# Fitting a nanobody to a helix and its flanking loops

A protein surface rich in leucine and phenylalanine poses a problem of shape. Nonpolar side chains gain from being buried together but have little directional preference, whereas the polar groups among them need partners at particular distances and angles. The site considered here, on an ABC transporter related protein from Ferrimonas balearica, combined both kinds of chemistry across a helix, neighbouring loops and a strand.

Target sequence: MIKVENLLYSIGSNTIIKNLSLEFGHGDTLVTGPNGCGKTTLLMIICGLINPTRGSVTVDKAFQSGTQTFSLSTEAITPPQNFTASQLLSLFNRYNHVDAERQCELIDKTEMCQFLNFNIGELSTGSKKKLSLITAISKRSKILLLDEPFNGLDNESLLVFESTLSDDTRGKIIVDHNNKLKINNTFHLG

Starting nanobody: EVQLAESGGGLVEPGGSLRLSCAASGRTISDILLGWGRQAPGKQRELVATIMFDGSTRYVDSVKGRFTISRDNAKNTVYLQMNSLKPEDTAVYYCNALELVPANVLRQSWGQGTQVTVSS

Folding the sequences together gives this model.
């Protein structure tokens, strides 16, 4: 599915990722490692949000879909704080291929409907996480990149997203300390 | 990465007009969503106007009918025409860019801001 070759990423004199090579298969992969070892950075490099200092990421032709190749959910990227949740969804839906029915169902099941007119900056950390997951899951992407998707969720929303992601047949690259999806294929970074 | 430079702020009497300009570099503005935000003292920054790829515009209710956002793709510039200014419009005004980057992420960039003061 994805090949990572000789990846190096540094910020100034601080090297975050050193000479990393690995392949992600068609199924799900759990990425593990100590905090600060570059798990979030790896996900952002894979989807092209940041460029590595050296090395390459290659996506198999069968999974390439231009801007629709990846979905990403991570707290490391701050959403536009001064948009309402509904404005963010409207922009997202305008510029992505979206399963609108699935998006509406997730909004309802996670009780996000009451927050759609709130500015993103007014939302709790948990509500921001729900919005991030709803957009990532409802995008008709080929590959899911999920950075701590269950951390900070209320119990009911956790069950909704756990069930939704367990039933999702897309290949997933997940950082999750508790391994809620019970993923067997593990890669340790660090 | 897009870089944004605002100009056109100043002091104006109530009922007056100002035109803000924002020069964009690093990207063509046809590939990004552009807007204007403002931040009054002690308040959160709010978007007040946006212009989409197709030229459609959005405004918050408090400025609708008084403010007009426009763009000139040949000059890589976005404008905010502010008419019928009120003391409540006093704020630092920021040019805003939203880039659609891979993986369903909107990357937001802000300029350094230009002060608009409306006082009698």
């Amino acid at each position: 599915m994805i090949k990572v070759e000789n990846l190096l990423y540094s910020i100034g004199s601080n090297t975050i990722i050193k000479n990393l090579s690995l392949e992600f298969g068609h199924g799900d992969t759990l990425v593990t490692g100590p905090n600060g070892c570059g798990k979030t950075t790896l996900l952002m490099i894979i989807c092209g949000l940041i460029n590595p200092t050296r090395g390459s990421v290659t996506v198999d032709k069968a999974f390439q879909s231009g801007t629709q190749t990846f979905s990403l959910s991570t707290e490391a990227i701050t959403p536009p704080q001064n948009f309402t949740a509904s404005q963010l969804l409207s922009l997202f839906n305008r510029y992505n291929h979206v399963d609108a029915e699935r998006q509406c169902e997730l909004i309802d099941k996670t009780e996000m409907c009451q927050f759609l007119n709130f500015n993103i900056g007014e939302l709790s950390t948990g509500s921001k996480k729900k919005l991030s997951l709803i957009t990532a899951i409802s995008k008709r992407s080929k590959i899911l990149l999920l950075d701590e998707p269950f951390n900070g969720l209320d119990n009911e929303s956790l069950l909704v997203f756990e069930s939704t992601l367990s039933d999702d047949t897309r290949g997933k690259i997940i950082v999750d300390h508790n391994n809620k999806l019970k993923i067997n294929n593990t890669f340790h970074l660090g | 990465e897009v870089q944004l430079a605002e100009s056109g702020g100043g002091l104006v009497e109530p009922g007056g007009s100002l035109r803000l300009s924002c020069a964009a570099s690093g990207r063509t503005i046809s590939d990004i969503l552009l807007g204007w935000g403002r931040q009054a003292p002690g308040k959160q920054r709010e978007l007040v106007a946006t212009i989409m790829f197709d030229g459609s515009t959005r405004y918050v209710d408090s400025v609708k009918g008084r403010f007009t956002i426009s763009r000139d793709n040949a000059k890589n510039t976005v404008y905010l025409q502010m008419n019928s200014l009120k003391p409540e419009d006093t704020a630092v005004y920021y040019c805003n860019a939203l880039e659609l980057v891979p993986a369903n992420v909107l990357r937001q960039s802000w300029g350094q801001g230009t002060q608009v003061t409306v006082s009698s």

Residues are numbered sequentially along each chain, without an antibody numbering scheme. All structures and binding changes were computed, not measured, and reflect a model's assessment of each variant's interface.

The starting design, which was the first lead, laid its third binding loop, CDR3, across target residues including Leu72, Pro80 and Leu91. Its CDR1 and CDR2 loops met the helix carrying the target's Arg94 and Tyr95.

## 1. Asp54Ala

The CDR2 mutation Asp54Ala gave a poorer predicted binder. The aspartate had formed a salt bridge with the target's Arg94, which a methyl group cannot do. Losing that charge pair was a plausible cause, although the variant could not be placed reliably on the target. Asp54 was retained.

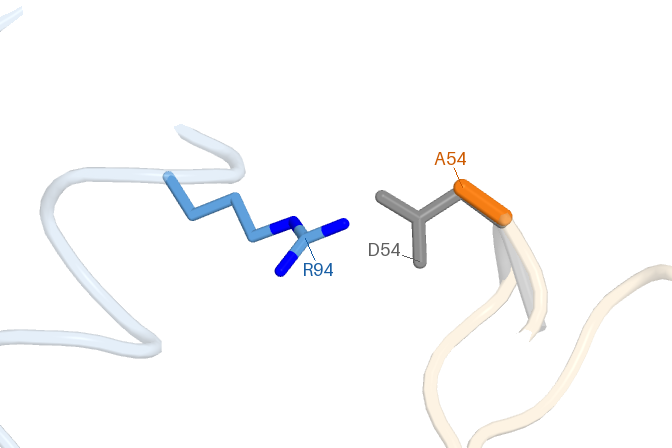
Asp54Ala beside target Arg94, with the variant overlaid on the earlier pose; in the close-ups, old side chains are gray, new ones orange and target residues blue. Each close-up shows one of several predicted models, with close polar atoms joined by dashes; the discussion ignores those that don't recur across predictions.

## 2. Leu100Phe

With Leu100Phe in CDR3, computed binding was essentially unchanged. Leucine had rested against the target's Tyr95, and the larger ring also reached Leu91 and Phe92. The broader contact brought no evident benefit, and the starting design remained the lead.

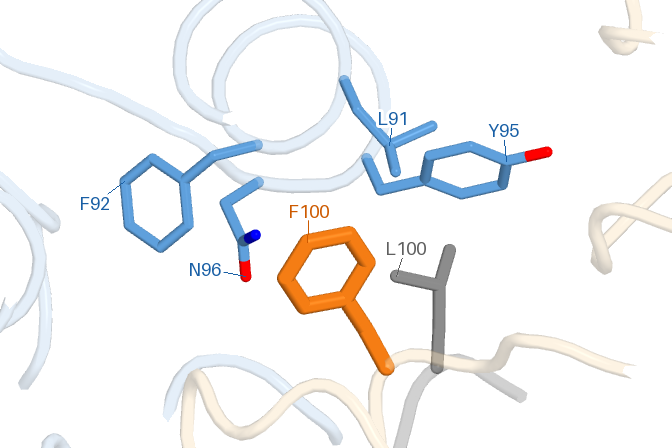
Leu100Phe with target Leu91, Phe92, Tyr95 and Asn96.

## 3. Leu106Phe

Leu106Phe, further along CDR3, sent computed binding up sharply. Leucine had met the target's Leu91, while phenylalanine extended to Pro79, Pro80 and Leu88 as well. A flat ring suits proline and leucine surfaces, and it probably filled this space between loop and helix more completely.

The whole pose also shifted. The nanobody's Asp31 gained a salt bridge to target Arg94 and contacts with Tyr95, while its Leu33, Phe53 and Val101 lost some nonpolar contacts, so the gain may not have been purely local. This design became the current lead.

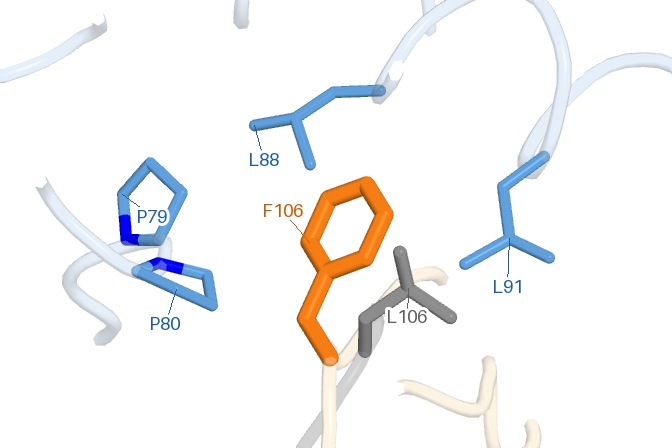
Leu106Phe with target Pro79, Pro80, Leu88 and Leu91.

## 4. Leu100Met and Pro102Ala

Together, the CDR3 mutations Leu100Met and Pro102Ala made a better predicted binder. Methionine kept leucine's contacts with target Phe92 and Tyr95 and added Leu91. Position 102 stayed peripheral, grazing target Leu49 before and after, and the nanobody's Asp31 lost its contacts with Tyr95.

A flexible methionine may have fitted the helix better, or removing proline may have relaxed the loop. Neither mutation could be credited alone, and both were carried forward.

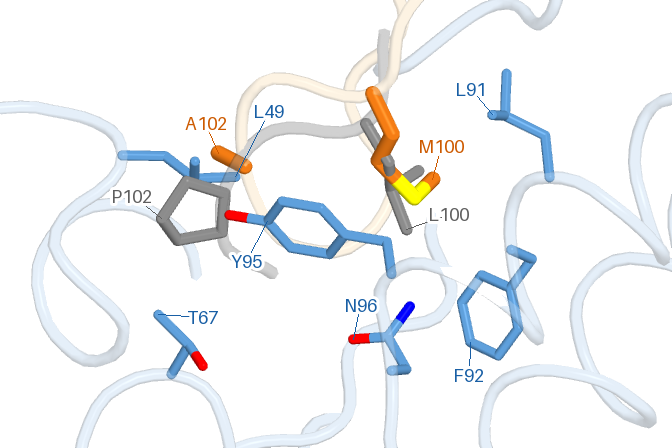
Leu100Met and Pro102Ala with target Leu49, Thr67, Leu91, Phe92, Tyr95 and Asn96.

## 5. Ser30Ala and Phe53Ile

Computed binding went down when Ser30Ala in CDR1 was combined with Phe53Ile in CDR2. Position 30 only brushed the target's Arg94 in either form. Phe53 had covered target Ser90, Leu91 and Arg94, but isoleucine reached only the arginine. Reduced coverage of the helix was a likely explanation, though the mutations were not separated. Neither was kept.

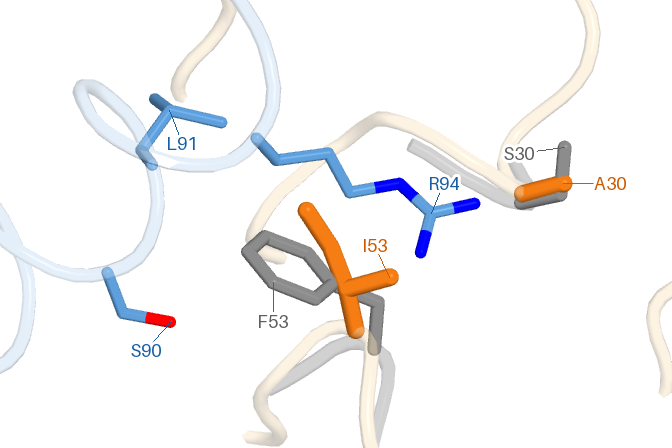
Ser30Ala and Phe53Ile with target Ser90, Leu91 and Arg94.

## 6. Phe53Trp

Phe53Trp left computed binding about level with that of the current lead. Tryptophan lay against the same target residues, Ser90, Leu91 and Arg94. Either aromatic side chain apparently covered this stretch of helix adequately, and Phe53 stayed.

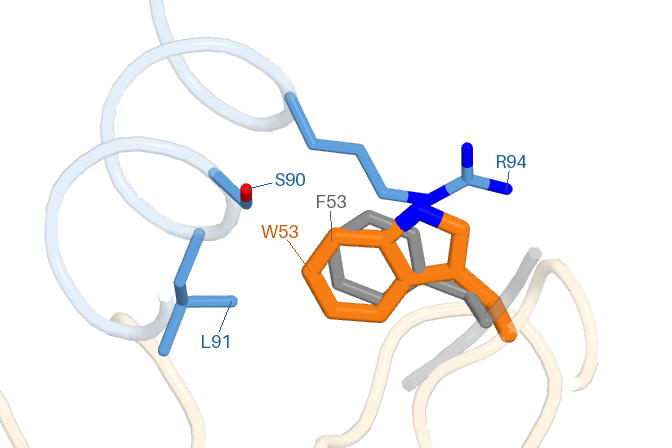
Phe53Trp with target Ser90, Leu91 and Arg94.

## 7. Met100Pro

The Met100Pro design was a poorer predicted binder. Proline kept contact with the target's Tyr95 but fell short of Leu91 and Phe92, and the nanobody's Phe106 drew away from target Pro79 and Pro80. A short side chain tied to the backbone may have both sacrificed reach and distorted CDR3. Contacts regained by Asp31 and Ala103 of the nanobody did not compensate, and methionine was retained.

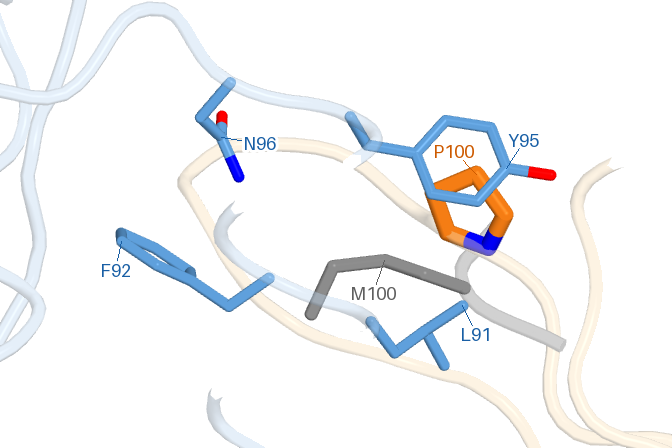
Met100Pro with target Leu91, Phe92, Tyr95 and Asn96.

## 8. Ala103Leu

Computed binding went up with Ala103Leu in CDR3. In the current lead, alanine had merely skimmed target Leu49, Tyr95 and Lys139. Leucine settled against Cys47, Phe70 and Leu72, a nonpolar patch that alanine had touched in the starting pose. The longer side chain probably restored that contact and buried more surface. This design took over as the lead.

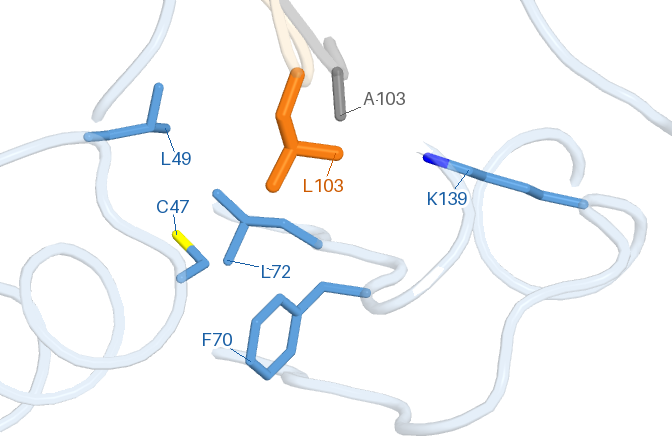
Ala103Leu with target Cys47, Leu49, Phe70, Leu72 and Lys139.

## 9. Leu98Val

Leu98Val, near the start of CDR3, brought computed binding down. Both residues contacted the target's Pro80 and Phe83, but only leucine extended to Leu91. Valine, one carbon shorter, seemed unable to span the gap from loop to helix. Small contact gains elsewhere did not offset this, and Leu98 stayed.

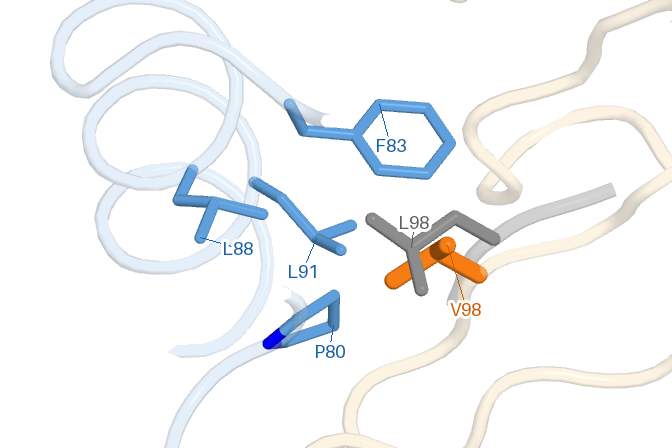
Leu98Val with target Pro80, Phe83, Leu88 and Leu91.

## 10. Asn104Gly

Asn104Gly in CDR3 produced a much poorer predicted binder. Asparagine had hydrogen-bonded to the backbone of target Leu72 while lying against that residue and Ile77. Glycine has no side chain for either role and also loosens a loop. Either effect could have mattered, since the model found no dependable arrangement for this complex. The mutation was dropped.

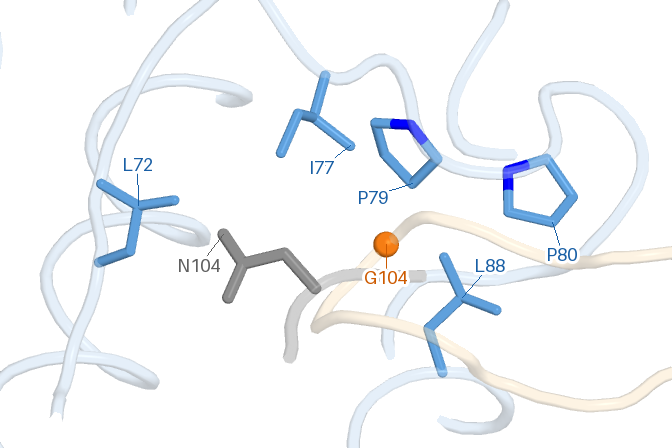
Asn104Gly overlaid on the earlier pose, with target Leu72, Ile77, Pro79, Pro80 and Leu88.

## 11. Asp31Tyr

With Asp31Tyr in CDR1, computed binding went down steeply. Aspartate had formed a salt bridge with the target's Arg94, whereas the neutral, bulky tyrosine made only glancing contact with Tyr95. The backbone hydrogen bond between nanobody Val101 and target Tyr95 also disappeared. The charge pair had probably helped hold this edge of the interface in place, and Asp31 was retained.

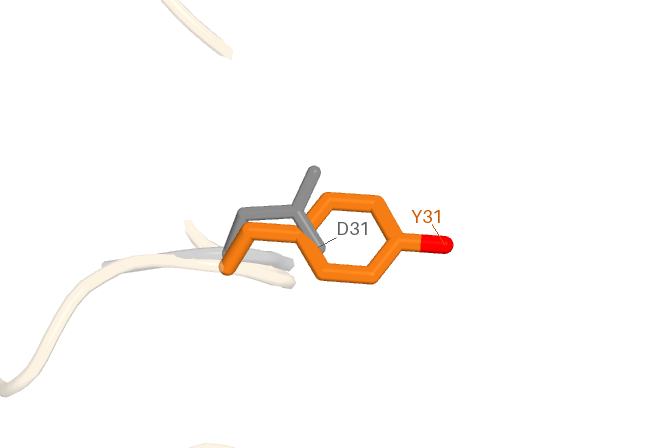
Asp31Tyr, with the earlier nanobody overlaid on the new pose and no target residue near enough to be drawn.

## 12. Leu103Phe and Phe106Lys

Pairing Leu103Phe with Phe106Lys yielded a far poorer predicted binder. Leu103 had contacted target Cys47, Phe70 and Leu72, and Phe106 had contacted Pro80, Leu88 and Leu91. The variant's position was too uncertain to assign new contacts. A charged lysine would be costly to bury in such nonpolar surroundings, and a ring at 103 might have crowded its site, but the blame could not be apportioned. Both mutations were discarded.

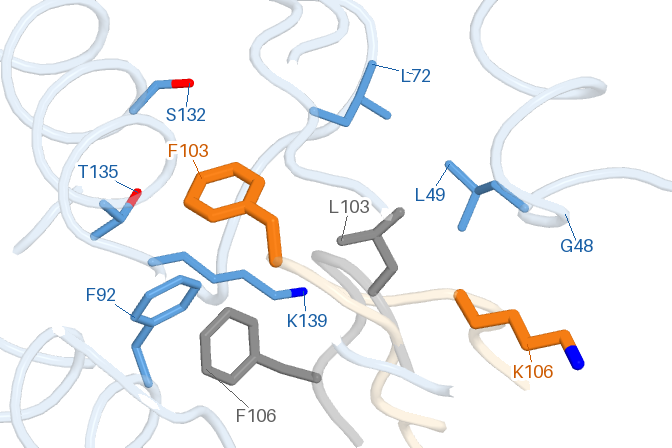
Leu103Phe and Phe106Lys with target Gly48, Leu49, Leu72, Phe92, Ser132, Thr135 and Lys139.

## 13. Met52Tyr

Met52Tyr in CDR2 sent computed binding down. Tyrosine preserved methionine's contacts with target Gln87 and Ser90 and added a hydrogen bond to Ser86, while the bond from the nanobody's Val101 backbone to target Tyr95 was lost. The local contacts did not explain the decline, although the rigid ring may have nudged the nanobody out of register. Met52 stayed.

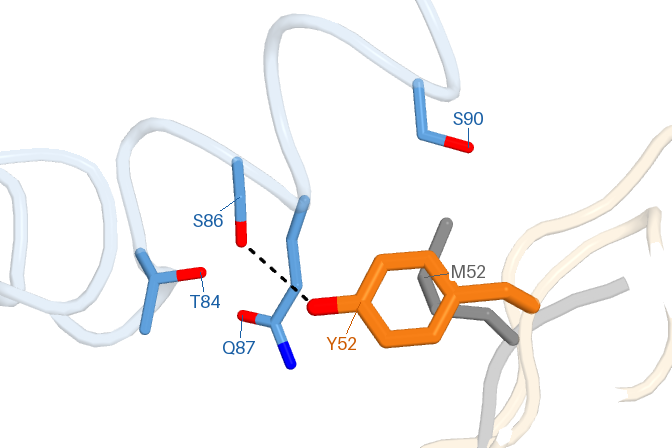
Met52Tyr with target Thr84, Ser86, Gln87 and Ser90.

## 14. Phe106Val

The Phe106Val design was a poorer predicted binder than the current lead. Valine still touched target Pro80 and Leu91 but missed Leu88, and the nanobody's Leu103 and Asn104 lost nonpolar contact with target Leu72. As with the original leucine, an aliphatic side chain appeared to underfill this space. Phenylalanine was kept.

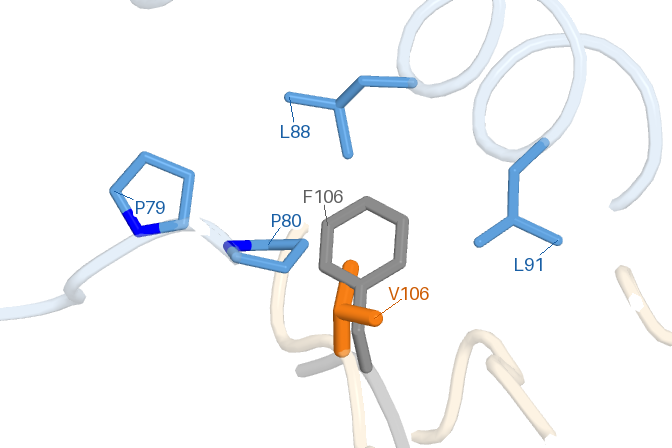
Phe106Val with target Pro79, Pro80, Leu88 and Leu91.

## 15. Phe106Tyr

Phe106Tyr made no appreciable difference to computed binding. Tyrosine reproduced the contacts with target Pro80, Leu88 and Leu91, suggesting that the ring did the work and the hydroxyl was simply tolerated. The lead was unchanged.

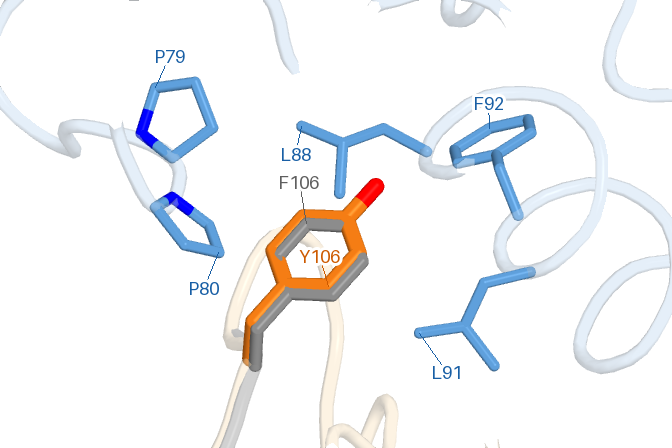
Phe106Tyr with target Pro79, Pro80, Leu88, Leu91 and Phe92.

## 16. Thr50Leu

Computed binding went down sharply with Thr50Leu in CDR2. Threonine had hydrogen-bonded to the target's Gln87, which leucine scarcely contacted. The nanobody's Leu33 also lost target Phe83, and its Val101 lost the backbone bond to Tyr95. A larger side chain with no hydroxyl was probably ill suited to the glutamine's polar amide. Thr50 was retained.

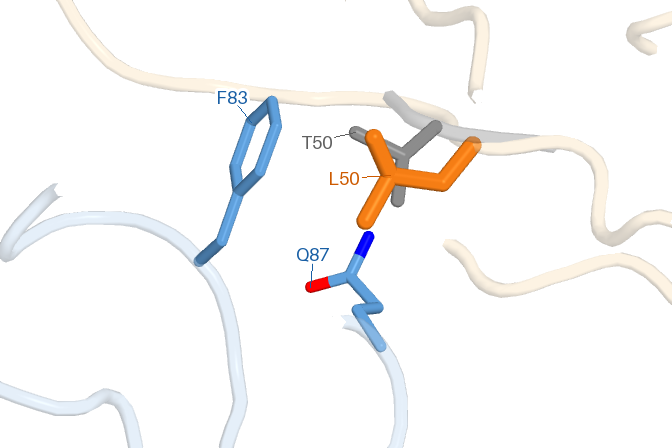
Thr50Leu with target Phe83 and Gln87.

## What the site favored

The best design overall was design 8, carrying Leu100Met, Pro102Ala, Ala103Leu and Leu106Phe. It was a far better predicted binder than the starting nanobody, and its interface was modelled with confidence.

Final nanobody: EVQLAESGGGLVEPGGSLRLSCAASGRTISDILLGWGRQAPGKQRELVATIMFDGSTRYVDSVKGRFTISRDNAKNTVYLQMNSLKPEDTAVYYCNALEMVALNVFRQSWGQGTQVTVSS

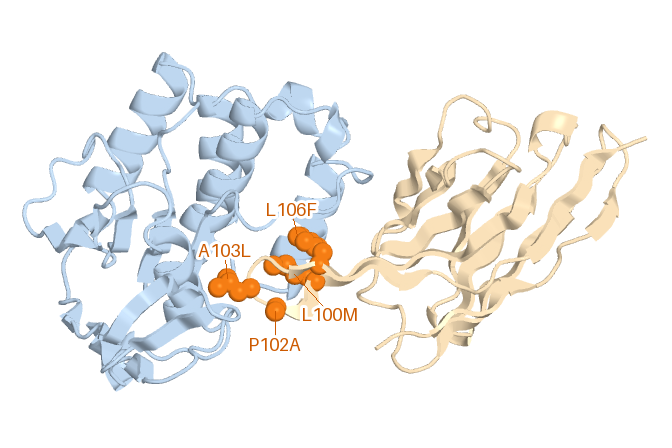
The final complex, with the target pale blue, the nanobody pale orange and side chains that differ from the start shown as orange spheres.

The predictions favored well-fitted nonpolar side chains along CDR3: phenylalanine or tyrosine at 106 against target Pro80, Leu88 and Leu91; leucine at 103 against Cys47, Phe70 and Leu72; and leucine at 98 spanning Pro80, Phe83 and Leu91. Methionine at 100, facing target Phe92 and Tyr95, was favored in combination with Ala102. In CDR2, either phenylalanine or tryptophan at 53 suited the helix, and methionine was preferred to tyrosine at 52.

They also favored keeping specific polar partners: nanobody Asp31 for target Arg94, Thr50 for Gln87, and Asn104 for the Leu72 backbone. Asp54 had paired with Arg94 in the starting pose and was tested only there.

The changes to avoid, by these predictions, were removing those polar groups, shortening the side chains at 98 or 106, placing proline at 100 and, on evidence from a paired mutation, introducing lysine at 106. Added bulk was favored only where it appeared to fill unused nonpolar space.